Student: A tyrosine in a loop of the target, a bacterial YkgJ family cysteine cluster protein, lies against the second helix of an 82-residue minibinder.

The target is: MEIDDLYAMIPRVPCPPGCITCCENFGVPSRTPVEDERIKAYLKEKGMSVKEATGTRCPYVTERGCSIYPVRPFICRLYGTSPNYMCIENYRPERLLSLEEEEELLHLYYLHFSEERR

The starting binder is: SLLKRLRRIQRRVRQAFVDLQGQGHPLYFAFSEFMDREFFKVSLKMESPESMKRLALEAIEKMAEKFNLPEELFSRMKEALN

Backbone model:
């Protein structure tokens, strides 16, 4: 399984332009080695530096949104789509994932991409 | 099944955070993601109800330390094992 196959299973949240509320509350989001390498490659391509969190605010957030949006980690894609990860600003996809679908996505993510391999 | 029992504990641990801190708490999403990852590790290693509870307790202790959780919240999370 490729990580983009997993990302394609997550519905899009209709976030308004410039909404950064979740980005203010995570710091640098948890990510797998594959995701970290994708982020590093993207930053290099764009001439941007790797940044460190200084609290709960993600260092890649800007007033225009996430500066690494195309390569944002799994958890940043899941937020707003599922029962345990509802958007605090109440933006919703046309269909929310069920609890079972959320649990399956998290299972696939950790099983295939985390360093906690079977 | 053992996995269903672990999922019930996991839901109760998250609910304890929601009840005492609120779902709007700045750390809620970081806590939830960390908990989900730790409970996935429990699911890989557990072999019995006894090992499940021991491993889940260890995960709860890690959460309390990582997020510097209040003693009341930590106690409620441990009650999820019962």
């Amino acid at each position: 399984m490729e990580i983009d196959d997993l990302y394609a299973m997550i519905p899009r949240v209709p976030c308004p332009p410039g909404c950064i509320t979740c980005c203010e509350n995570f710091g640098v989001p948890s990510r797998t080695p594959v995701e970290d390498e994708r982020i590093k490659a993207y930053l290099k391509e764009k001439g941007m530096s790797v940044k460190e969190a200084t609290g709960t605010r993600c260092p890649y957030v800007t007033e225009r949104g996430c500066s690494i949006y195309p390569v944002r980690p799994f958890i940043c894609r899941l937020y707003g789509t599922s029962p345990n990860y509802m958007c605090i600003e109440n933006y919703r996809p046309e269909r929310l994932l069920s609890l079972e679908e959320e649990e399956e996505l998290l299972h696939l993510y950790y099983l295939h991409f985390s360093e906690e391999r079977r | 099944s053992l996995l269903k029992r672990l999922r019930r504990i996991q839901r109760r641990v998250r609910q304890a955070f929601v009840d005492l801190q609120g779902q709007g708490h700045p750390l809620y999403f970081a806590f939830s993601e960390f908990m989900d990852r730790e409970f996935f590790k429990v699911s890989l290693k557990m072999e019995s109800p006894e090992s499940m509870k021991r491993l889940a307790l260890e995960a709860i202790e890690k959460m309390a330390e990582k997020f510097n959780l209040p003693e009341e919240l930590f106690s409620r999370m441990k009650e999820a094992l019962n």

How are substitutions in this binder judged?

Tutor: Every structure and effect here comes from a computed prediction, with nothing measured. Each candidate is made from the current lead and compared with it, beginning with the starting binder.

Student: In binder helix 2, Phe29 rests against that tyrosine, Tyr85, and the target's Phe26 and Tyr79. Is complex formation favoured or disfavoured by F29Q?

Tutor: Strongly disfavoured, the prediction says, and no reliable bound arrangement emerges. A polar amide is probably a poor replacement for a nonpolar ring among these aromatic side chains.

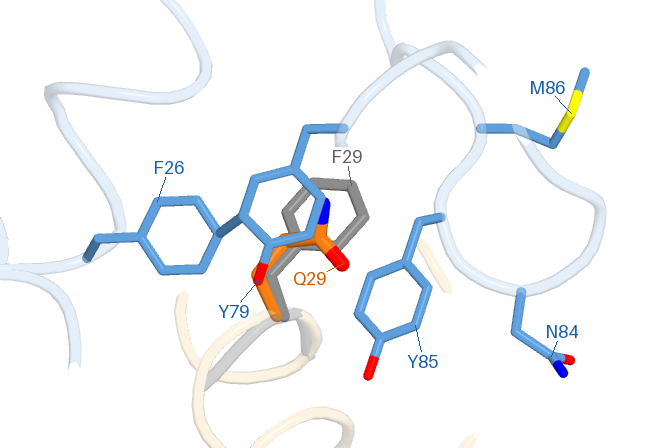
F29Q is laid onto the earlier pose, with the old side chain gray, the new one orange, and target residues including Phe26, Tyr79 and Tyr85 blue. The close-ups each come from a single predicted structure, whose polar contacts are dashed; the text goes by what most predictions agree on, which may be fewer bonds.

Student: Binder Tyr28 hydrogen-bonds to the backbone of target Asn84, while Phe40, farther along helix 2, contacts target His107, Tyr110 and Leu111. Does Y28H/F40H hurt or help?

Tutor: It hurts predicted binding. His28 only grazes Asn84, and His40 keeps just Tyr110. Binder Phe29 gains target Ile75, but binder Glu33 loses its hydrogen bond to Tyr110. The smaller rings may cover the surface less well, though their effects can't be separated.

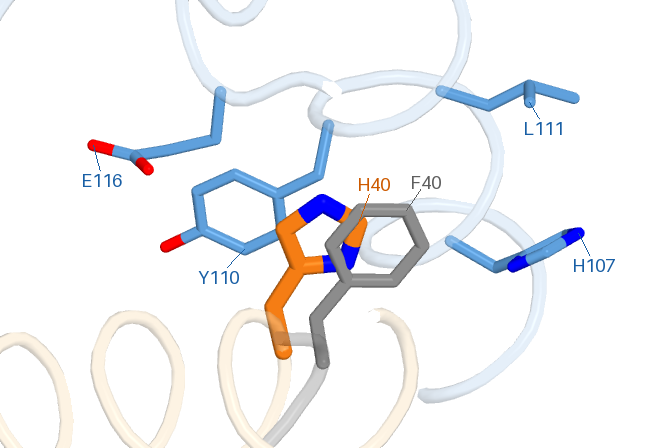
F40H is shown with target His107, Tyr110, Leu111 and Glu116.

Student: Arg11, in binder helix 1, forms a salt bridge with target Glu103. Tell me what R11F does to affinity.

Tutor: Computed affinity is about the same, so the current lead stays. Phe11 finds no lasting partner on the target, which suggests this design can do without that salt bridge.

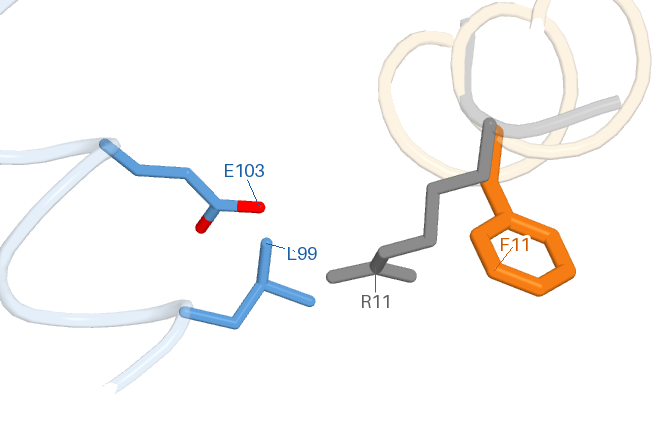
R11F is shown with target Leu99 and Glu103.

Student: Binder Phe29 sits in the target's aromatic cluster, and its neighbour Ala30 just brushes target Phe26. Should I expect F29H/A30K to boost binding?

Tutor: No, expect a steep decline, with no convincing placement of the binder. Histidine may be too polar for the cluster despite its ring, or lysine may bring unwelcome bulk and charge beside it.

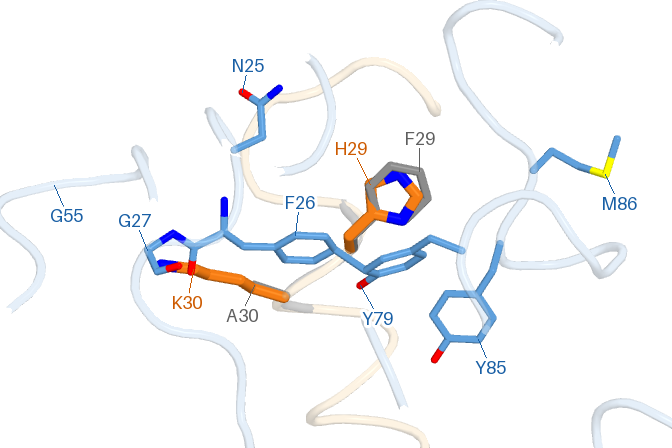
F29H/A30K is overlaid on the earlier pose near target Phe26, Tyr79 and Tyr85.

Student: In binder helix 1, Arg14 touches and hydrogen-bonds to target Asn84. In helix 2, Arg37 hydrogen-bonds to target Ser30 and leans on target Tyr110. Does R14S/R37M weaken or strengthen binding?

Tutor: It greatly weakens modelled binding, leaving the binder's position uncertain. Serine has little reach and methionine lacks arginine's hydrogen-bond donors, so either could be responsible.

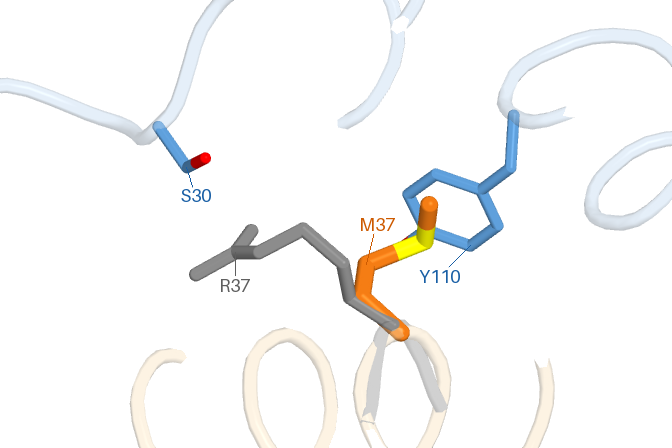
R37M is overlaid on the earlier pose beside target Ser30 and Tyr110.

Student: Binder Phe40 lies against target His107, Tyr110 and Leu111. Does F40W favour or disfavour the complex?

Tutor: The predicted complex is favoured, and this candidate becomes the current lead. Trp40 keeps Tyr110 and Leu111, hydrogen-bonds to His107 and reaches target Glu116. Its broader ring and NH donor probably explain the gain, which comes even though binder Asp36 now lies near the like-charged target Glu102.

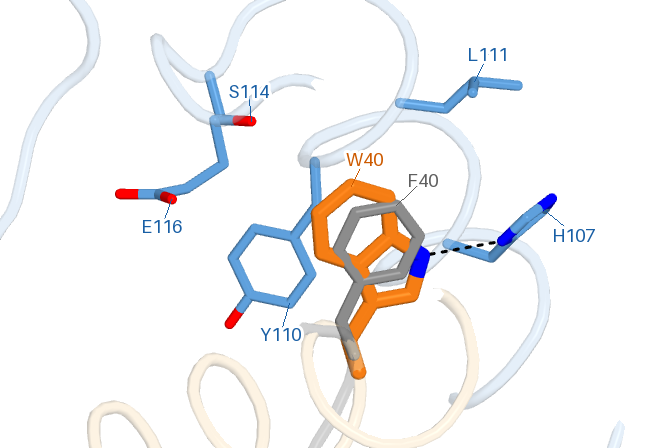
F40W is shown with target His107, Tyr110, Leu111, Ser114 and Glu116.

Student: Binder Trp40 now spans that patch, and Gln23, in the binder's loop, skims target Pro83. Say whether Q23A/W40L hurts or helps.

Tutor: It hurts badly in the prediction, which gives no dependable complex. Since Gln23 offers so little contact, I suspect the loss of the broad indole ring, but the pair doesn't isolate it.

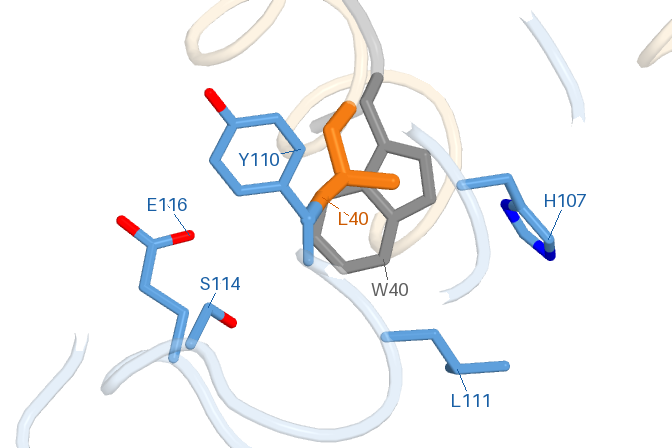
W40L is shown among target His107, Tyr110, Leu111 and Glu116.

Student: Leu20, in binder helix 1, has no regular target contact. In helix 2, Glu33 touches target Ile75 and hydrogen-bonds to target Tyr110 and, through its backbone, Tyr85. Binder Asp36 hydrogen-bonds to Tyr85 and touches target Leu106. What does L20Y/E33Q/D36E do to affinity?

Tutor: It raises predicted affinity, and all three substitutions are carried forward. Tyr20 still has no steady partner. Gln33 keeps Ile75 and hydrogen-bonds to the side chain and backbone of target Ser30. Glu36 keeps Tyr85 and Leu106 and adds Tyr110, though it remains near Glu102. Binder Arg11 picks up target Leu99 and a salt bridge to Glu103, while binder Ser32 loses a backbone hydrogen bond to Tyr85. A neutral amide at 33 and longer reach at 36 may both help, but no single substitution can take the credit.

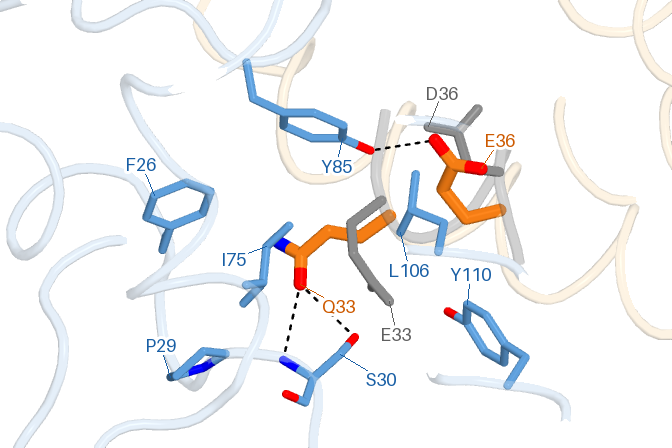
E33Q/D36E is shown with target Ser30, Ile75, Tyr85, Leu106 and Tyr110.

Student: Arg7, in binder helix 1, touches target Glu103 and pairs with its neighbour Glu104. Binder Glu36 has the contacts you just gave, and binder Arg37 meets target Tyr110 and forms a salt bridge with Glu116. Is a boost likely from R7H/E36D/R37M?

Tutor: No, a large drop is predicted, without a trustworthy bound structure. Removing salt bridges while shortening residue 36 may cost too much at once.

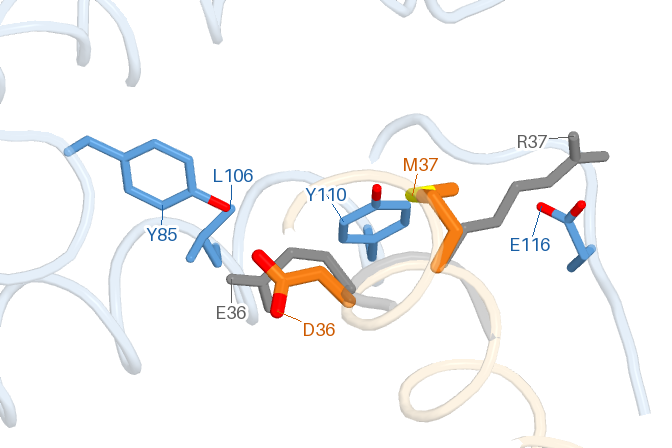
E36D/R37M is overlaid on the earlier pose with target Tyr85, Leu106, Tyr110 and Glu116.

Student: Leu44, in binder helix 2, nestles against target Glu116, Arg117 and Arg118. Is binding weaker or stronger with L44E?

Tutor: Much weaker, as modelled. Glu44 holds no stable contact despite the nearby arginines, and binder Lys41 loses touch with Glu116. This spot seems to want nonpolar packing, and Glu116 may repel the new charge.

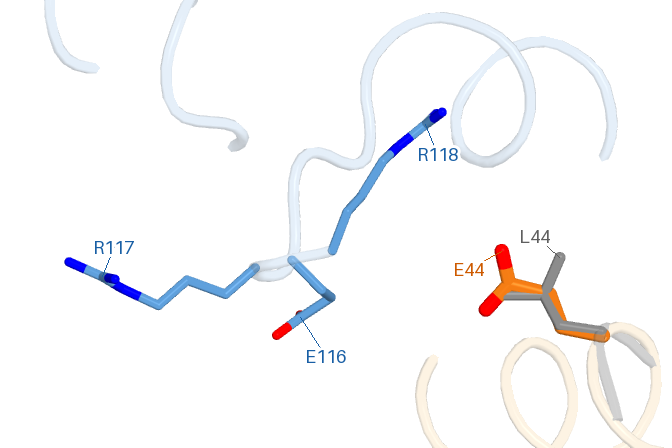
L44E is shown with target Glu116, Arg117 and Arg118.

Student: Binder Arg11 currently touches target Leu99 and pairs with target Glu103. Is complex formation favoured by R11Y?

Tutor: It is predicted to be disfavoured. Tyr11 makes no lasting contact, binder Arg7 slips off Glu103, and binder Arg14 loses its hydrogen bond to target Asn84, although binder Glu36 no longer sits close to target Glu102. Phenylalanine is tolerated here in the starting binder, so arginine may matter more in the current lead, where it also reaches Leu99.

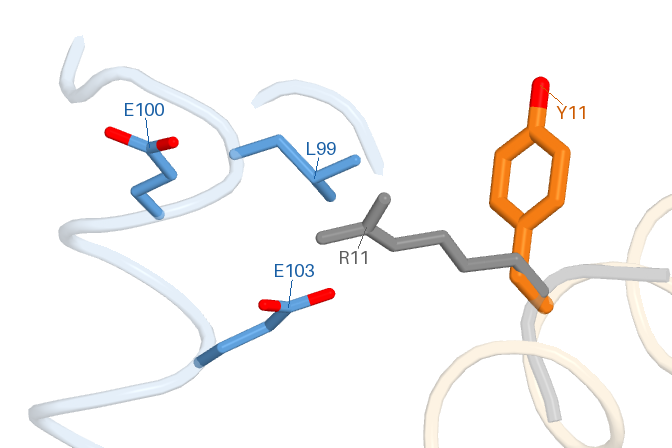
R11Y is shown with target Leu99, Glu100 and Glu103.

Student: Gly24, in the binder's loop, has no steady partner, while binder Phe29 meets target Phe26, Tyr79 and Tyr85. Does G24N/F29M help or hurt?

Tutor: It helps computed binding, and this candidate becomes the current lead. Asn24 reaches target Ile88, and Met29 keeps the aromatic partners while adding target Ile75. Binder Arg14 moves its hydrogen bond from Asn84 to Tyr85, and binder Gln23 and Trp40 bond to the target backbone at Pro83 and Glu116, respectively. Flexible, nonpolar methionine may suit the cluster better than glutamine or histidine, but the gain could also come from Asn24.

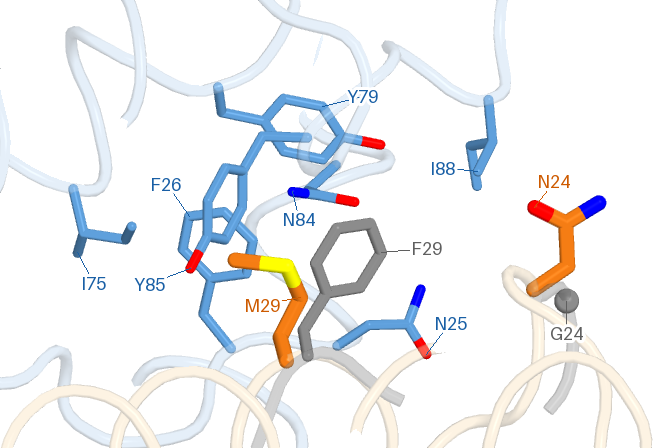
G24N/F29M is shown with target Phe26, Ile75, Tyr79, Tyr85 and Ile88.

Student: Binder Arg37 still lies on target Tyr110 and pairs with target Glu116. Tell me what the charge reversal R37E does to affinity.

Tutor: It leaves predicted affinity roughly unchanged, so Arg37 stays. Glu37 keeps Tyr110 and hydrogen-bonds to target Ser30. Binder Arg7 gains a salt bridge with target Glu104, and binder Trp40 gains target His107 but loses its bond to the Glu116 backbone. These exchanges may cancel out.

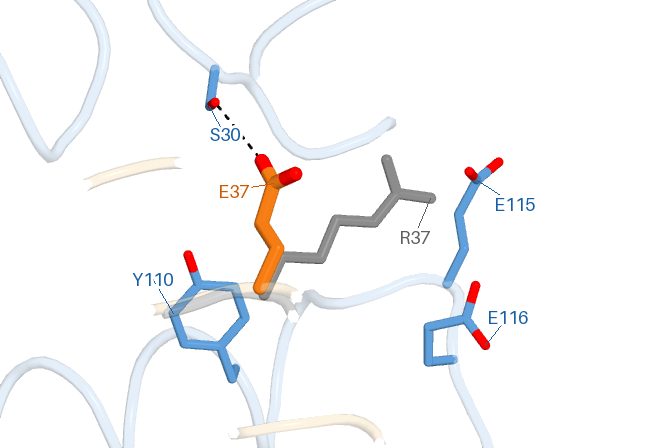
R37E is shown with target Ser30, Tyr110, Glu115 and Glu116.

Student: Binder Arg14 touches target Asn84 and hydrogen-bonds to Tyr85. Binder Trp40 covers target Tyr110 and Leu111 and hydrogen-bonds to target Ser114 and the Glu116 backbone. Should I expect tighter binding from R14T/W40M?

Tutor: No, expect a sharp decline, with no clear docking position. Threonine probably lacks arginine's reach, and methionine has neither tryptophan's flat face nor its donor. Either loss could matter.

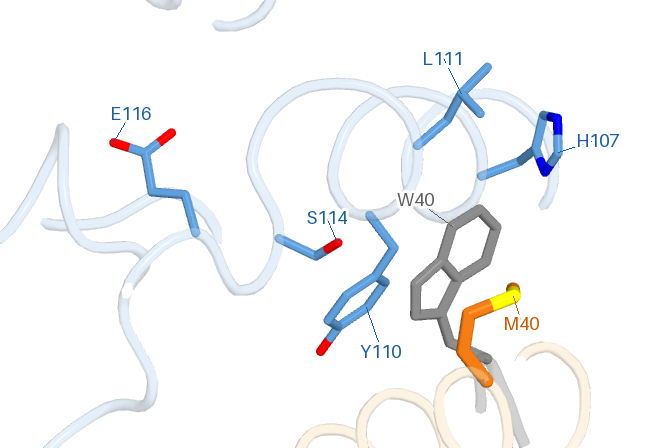
W40M is shown with target Tyr110, Leu111, Ser114 and Glu116.

Student: Ser32, in binder helix 2, touches target Tyr85, the hydrogen-bond partner of binder Arg14. Does R14K/S32Q weaken or strengthen binding?

Tutor: It severely weakens predicted binding, and the binder can't be placed with confidence. Lysine keeps the charge but not arginine's bonding geometry, while glutamine may crowd Tyr85. There are no reliable contacts to decide between these explanations.

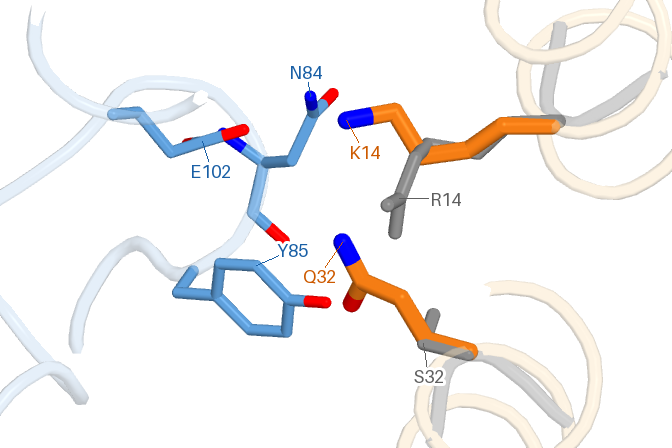
R14K/S32Q is overlaid on the earlier pose with target Asn84, Tyr85 and Glu102.

Student: Binder Gln23 and Tyr28 hydrogen-bond to the target backbone at Pro83 and Asn84, and binder Trp40 sits on the Tyr110 patch. Is the complex favoured or disfavoured by Q23K/Y28L/W40H?

Tutor: Heavily disfavoured in the prediction, with no credible binding mode. The substitutions plausibly disturb both patches together, so their shares are unknown.

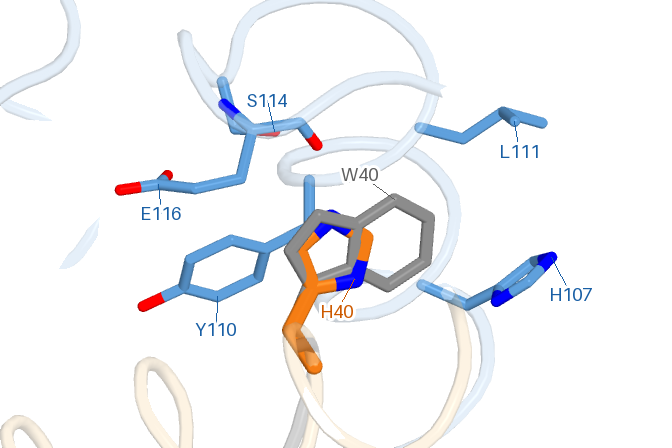
W40H is overlaid on the earlier pose with target Tyr110, Leu111, Ser114 and Glu116.

Student: Which design comes out best overall?

Tutor: The one carrying L20Y/G24N/F29M/E33Q/D36E/F40W. It is predicted to bind far better than the starting binder, with a confidently modelled interface.

Its sequence is: SLLKRLRRIQRRVRQAFVDYQGQNHPLYMAFSQFMEREFWKVSLKMESPESMKRLALEAIEKMAEKFNLPEELFSRMKEALN

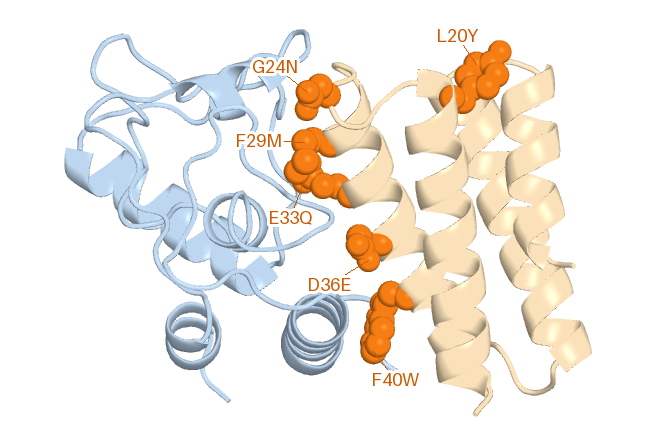
The whole final complex is shown with the target pale blue, the binder pale orange, and side chains that differ from the start as orange spheres.

Student: So what does this target want from a binder?

Tutor: The predictions favour two anchors on binder helix 2. One is a nonpolar residue at 29, methionine or phenylalanine, among target Phe26, Tyr79 and Tyr85. The other is tryptophan at 40, against target Tyr110 and Leu111, the only gain traced to a single substitution. Between them, the best design has binder Ser32 beside Tyr85, with Gln33 and Glu36 hydrogen-bonding to target Ser30 and Tyr85. Binder Leu44 extends the packing to the target's Glu116 loop.

Around that core, they favour keeping binder Arg11 near target Glu103, and binder Arg14, Gln23, Asn24 and Tyr28 along the Tyr85 loop, though the evidence for that group comes from combined substitutions. Binder position 37 accepts arginine or glutamate.

In the binder, they argue directly against glutamine at 29, glutamate at 44 and tyrosine at 11. Less certainly, because other substitutions accompany them, they also disfavour histidine at 29, methionine at 37, replacing Arg14, and histidine, leucine or methionine at 40.